# Mutating a minibinder against 2-amino-4-hydroxy-6-hydroxymethyldihydropteridine diphosphokinase

The target is 2-amino-4-hydroxy-6-hydroxymethyldihydropteridine diphosphokinase from Oceanospirillales.

Target sequence: MSRVFLGLGSNIDAHNNLRRGIDCLAQQHTLVQESPWYGSPAVGFDGPEFINLVVEIDTEQTPVALAHSLKRLEFDFGRPQHASKFSSRALDVDILMYDQQCGSWPTEFGTLTLPRDDIWRYAFVLRPLLDIYPQAVCPLRQRPLQADWPTLSEQPLQRLPAHWPEHSVQA

Starting minibinder: MERKSREELIKEVEEFFKKAKEINSPEEKEELLREFLKELRRMADYISPSEAQRFYYDFLEELK

All structures and binding effects described here are predicted by computation, not measured in a laboratory.

## Y56N

Per the model, binding moves downward after Y56N in the binder's helix 3. The tyrosine only grazes target P41, and the asparagine only grazes target V43, while binder R54 gains a salt bridge to target D94. These contacts do not explain the drop, though the aromatic ring may cover nonpolar surface better than a small amide can. The starting design remains the current lead.

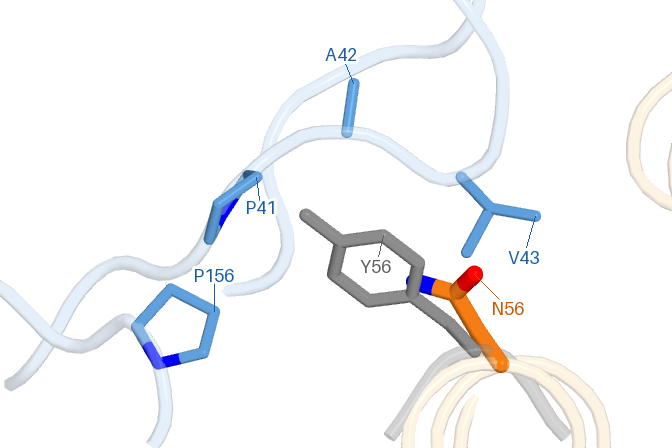
Y56N near target P41, A42, V43 and P156, with the old side chain in gray, the new one in orange and target residues in blue. Dashes in these pictures mark polar contacts in a single prediction; the discussion ignores those that don't recur across predictions.

## Y57A

For this binder, Y57A is predicted to hinder binding. The helix 3 tyrosine lies against target Y122, F124, Q155 and P156, and hydrogen-bonds to target S40 and the P156 backbone. Alanine keeps only the Y122 contact. Binder L33 and Y56 find new contacts, but these apparently cannot replace a ring that both fills space and carries a hydroxyl. Y57 stays.

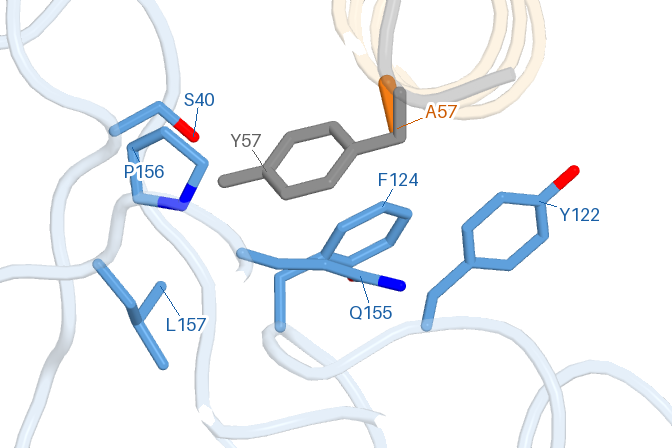
Y57A beside target S40, Y122, F124, Q155 and P156.

## R54Y

R54Y, also in helix 3, is a computed loss for binding. The arginine forms a salt bridge with target D118 and rests against target Y122, although it sits close to the like charge of target R116. Tyrosine hydrogen-bonds to R116 and D118 and reaches target F124, while binder D58 loses its packing with Y122. The charge pair with D118 seems to be worth more than these neutral contacts, so the mutation is dropped.

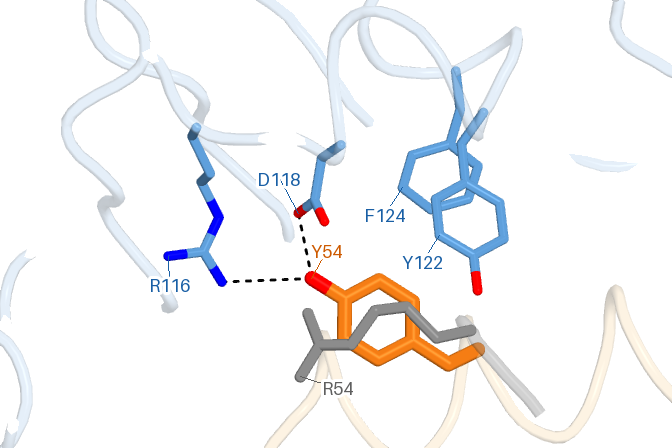
R54Y among target R116, D118, Y122 and F124.

## Q53W

In the model, the Q53W mutant engages the target far less strongly than the current lead. From helix 3, the glutamine hydrogen-bonds to target S40 and N52 while nestling against target F50 and F124. Tryptophan keeps the N52 bond and extends to target G39 and L157, but gives up the bond to S40. The binder also settles in a different position, and its D58 lets go of target Y122. The indole is probably too bulky here, and Q53 is retained.

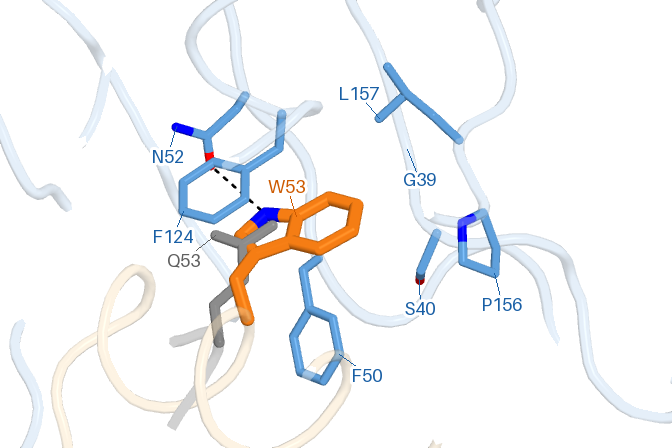
Q53W with target G39, S40, F50, N52, F124 and L157.

## R54M

Predicted binding falls with R54M. Methionine preserves the contact with target Y122 and removes the positive charge near target R116, but it cannot form a salt bridge with target D118. As with tyrosine, binder D58 stops packing against Y122. Both neutral replacements suggest that the attraction to D118 outweighs any repulsion from R116, and the arginine stays.

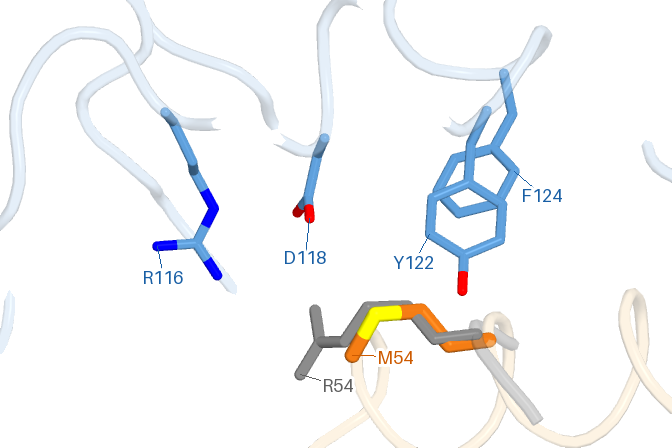
R54M near target R116, D118, Y122 and F124.

## R41F

R41F, in the binder's helix 2, is expected to hinder binding. In the current lead, this arginine makes only glancing contact with target V43, F45 and E49. Phenylalanine settles against target P48, and binder R54 gains a salt bridge to target D94, so the contacts offer no clear reason for the decline. Removing a positive charge near the acidic E49 is one possibility. The mutation is set aside.

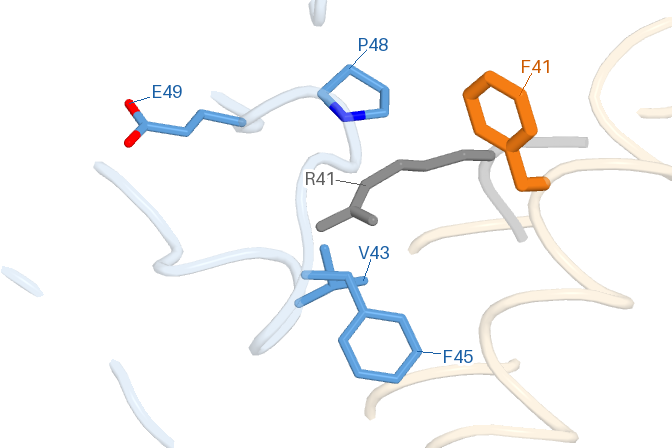
R41F alongside target V43, F45, P48 and E49.

## R34K

R34K is predicted to be roughly binding-neutral. The helix 2 arginine brushes target V43, and lysine makes firmer contact with the same residue. Both side chains are long, flexible and positively charged, which may make them interchangeable here. The current lead keeps R34.

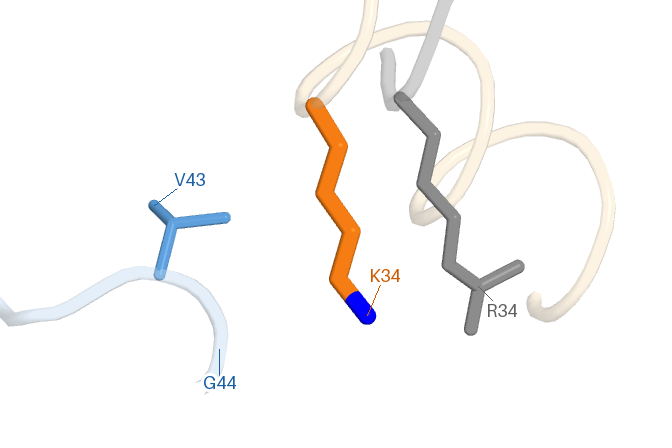
R34K next to target V43 and G44.

## Q53V

The Q53V mutant is modelled as engaging the target less strongly than the current lead. Valine still meets target F50 and F124, but it has no polar group to offer target S40 or N52, and a new contact between binder R54 and F124 does not compensate. Taken with Q53W, this suggests that the site suits a slender side chain with a hydrogen-bonding tip. Glutamine stays.

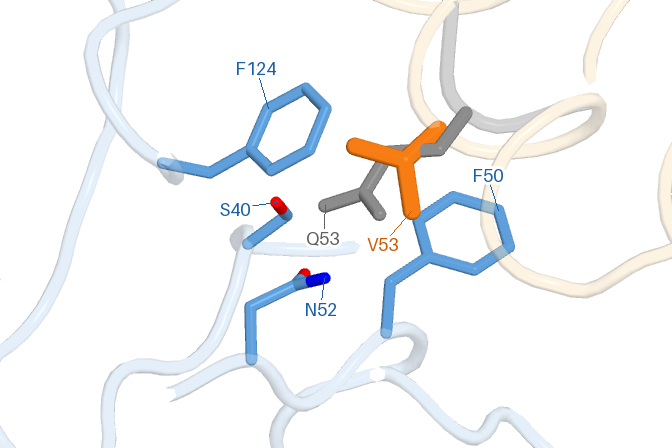
Q53V among target S40, F50, N52 and F124.

## L33V

Per the model, binding moves upward after L33V in helix 2. Neither leucine nor valine holds a steady contact with the target, so the contacts do not account for the gain. The shorter side chain might subtly alter how the binder's helices fit together, but that is conjecture. The L33V mutant becomes the current lead, and further mutations are made on it.

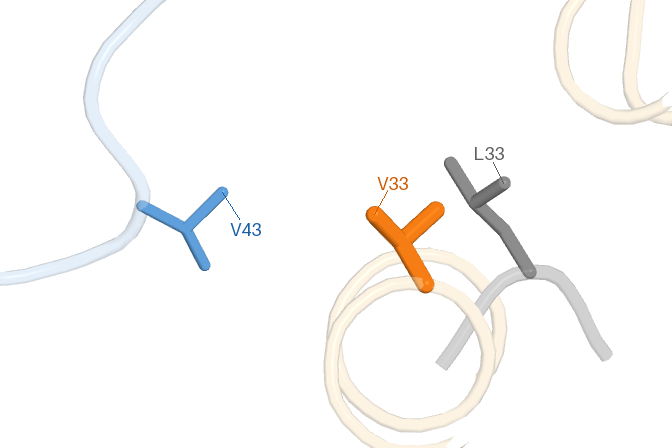
L33V with target V43.

## K64R

For this binder, K64R is about neutral for predicted binding. Lysine and arginine at the C-terminus each form a salt bridge with target E154, and the only other change is that binder P49 loses contact with target N11. Either positive side chain appears to serve, and the current lead keeps K64.

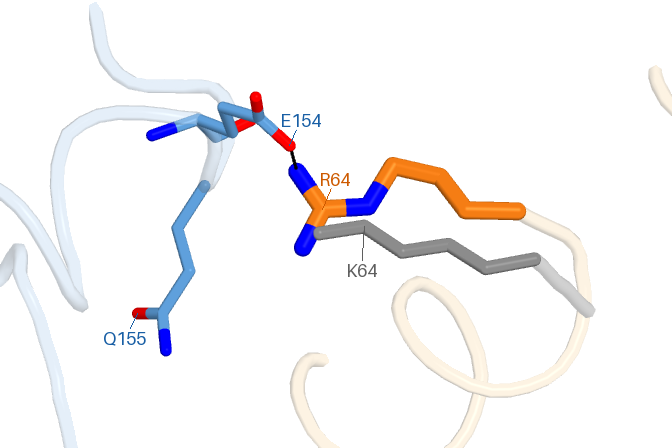
K64R beside target E154 and Q155.

## R41A

R41A is a predicted loss for binding. In the current lead, which now carries V33, binder R41 forms a salt bridge with target E49. Alanine has no lasting contact with the target, and binder Y56 loses its packing against target F50. Binder Q53 and Y57 gain hydrogen bonds to target S40, but these seem insufficient to offset the missing charge. The mutation is not kept.

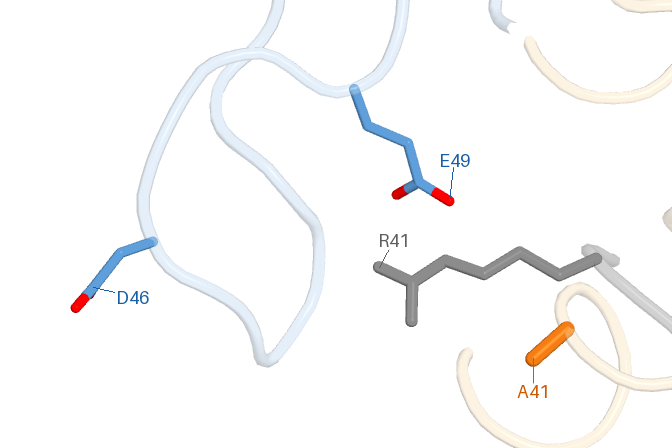
R41A near target D46 and E49.

## R41N

By calculation, the R41N mutant holds the target less strongly than the current lead. Asparagine is polar, but short and uncharged, and it only skims target F45 and G47. The salt bridge to target E49 and the contact of binder Y56 with target F50 both disappear, while binder D45 picks up target F86. Polarity alone appears unable to stand in for the arginine, which remains.

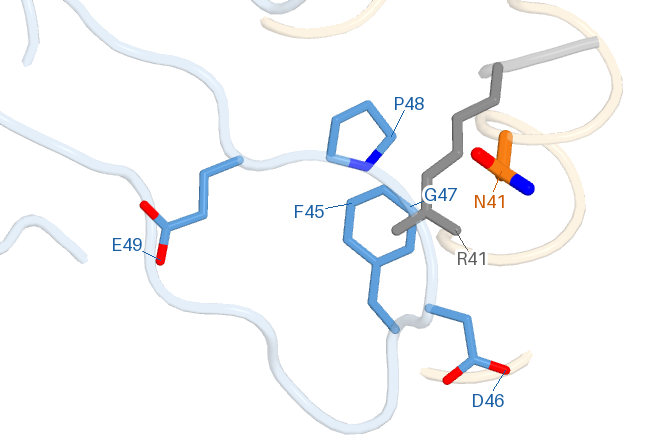
R41N with target F45, G47 and E49.

## R41Q

Modelled binding also declines with R41Q. The longer amide lies against target F45, but the salt bridge to target E49 is lost, the binder shifts on the target, and binder Y56 again leaves target F50. R41 is retained. Aromatic, small and polar replacements all remove its charge and all fare worse, which points to a preference for a positive residue near E49, even though the bridge is not evident in the starting design.

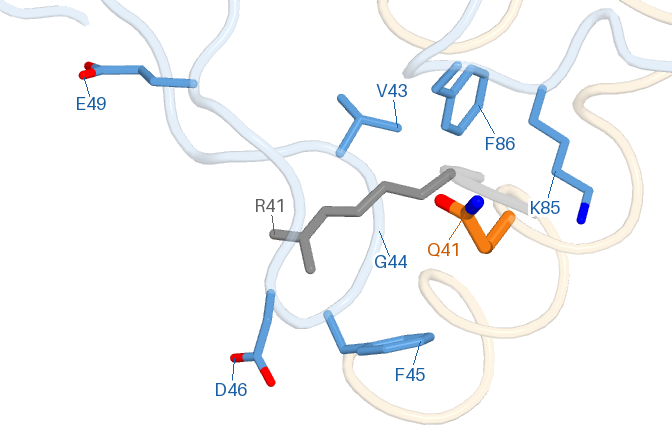
R41Q near target F45, D46, E49 and F86.

## P49I

P49I, at the start of the binder's helix 3, is predicted to help binding. Proline contacts target N11, R89 and D92. Isoleucine gives up R89 but fits against target G9, S10, N11, F50, A90, L91 and D92, and its backbone hydrogen-bonds to D92. The branched side chain likely fills this site more completely, and unlike proline, isoleucine has a backbone NH to donate.

Elsewhere, binder E30 and V33 now reach target V43 and binder L37 reaches target A42, although binder S50 loses its packing with D92. The mutant carrying L33V and P49I becomes the current lead.

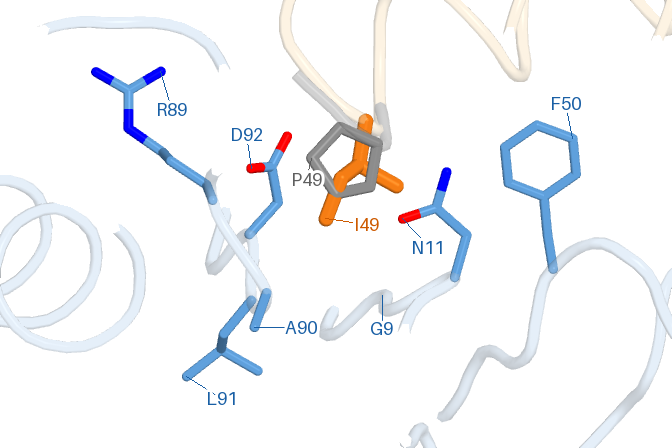
P49I among target G9, N11, F50, R89, A90, L91 and D92.

## L60Y

L60Y is a large computed loss for binding. Leucine and tyrosine both rest against target P156 from helix 3, and the only contact lost is between binder L37 and target A42. That hardly explains so steep a drop. The longer, more rigid tyrosine may fit poorly between the binder's helices and the target. L60 stays.

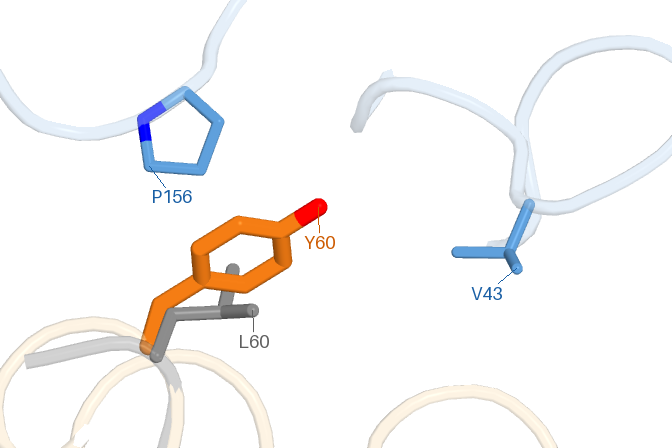
L60Y with target V43 and P156.

## Y56N with L33V and P49I

On this background, the Y56N mutant is predicted to engage the target far less strongly than the current lead. Binder Y56 now hydrogen-bonds to the backbone of target P41 and lies against target F50. Asparagine still touches F50, adds target A42 and bonds to the backbone of target V43 instead.

The surrounding contacts rearrange: binder F36, L37 and F59 meet V43, binder E30 and R34 leave it, and L37 loses A42. Asparagine fares worse on both backgrounds, perhaps more so here because the tyrosine it replaces is more fully engaged. Y56 is kept.

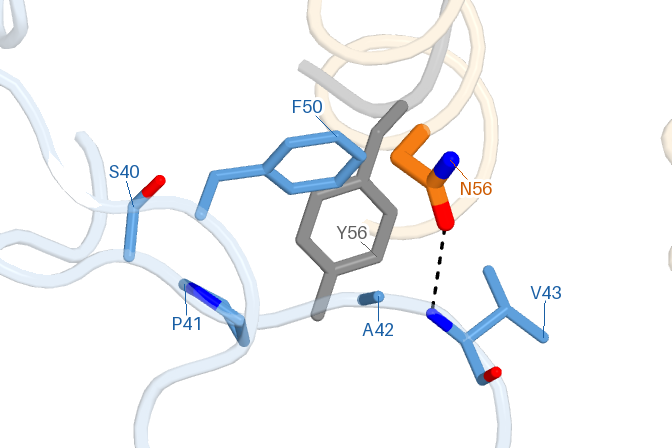
Y56N beside target S40, P41, A42, V43 and F50.

## The final design

The best design carries L33V and P49I. Its predicted binding is far better than that of the starting design, and its interface is modelled with confidence.

Final minibinder: MERKSREELIKEVEEFFKKAKEINSPEEKEELVREFLKELRRMADYISISEAQRFYYDFLEELK

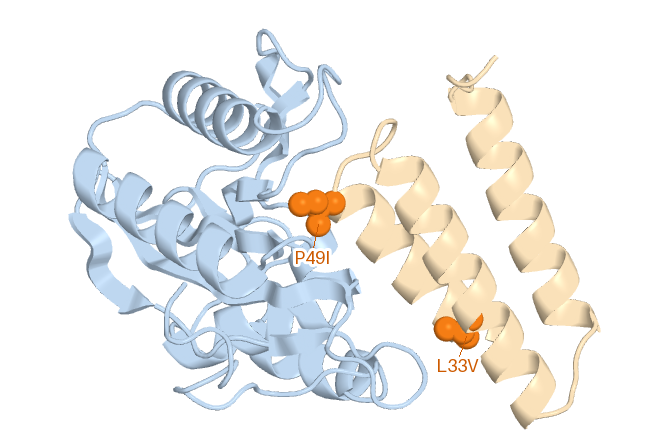
The final complex, with the target in pale blue, the binder in pale orange and the side chains that differ from the start as orange spheres.

## What this target wants from a binder

The predictions favor an interface carried by the binder's helix 3. Position 49 suits isoleucine, with a branched side chain near target F50, A90 and L91 and a backbone NH available to target D92. Position 53 suits glutamine, which bonds to target S40 and N52. Tyrosines are favored at 56, against target P41 and F50, and at 57, against target Y122, F124 and P156. Leucine is preferred to tyrosine at 60. Binder S50 hydrogen-bonds to target D92 and D94, and binder D58 to target Y122, though neither is tested by mutation.

The predictions also favor positive charges facing the target's acidic residues: binder R54 for D118, binder R41 for E49, and lysine or arginine at 64 for E154. In helix 2, near target V43, valine is preferred to leucine at 33 for reasons that remain unclear, and position 34 accepts arginine or lysine.

The changes to avoid, according to the model, are removing the charge at 41 or 54, shrinking either tyrosine, stripping the polar tip from 53, and placing a bulky aromatic ring at 53 or 60.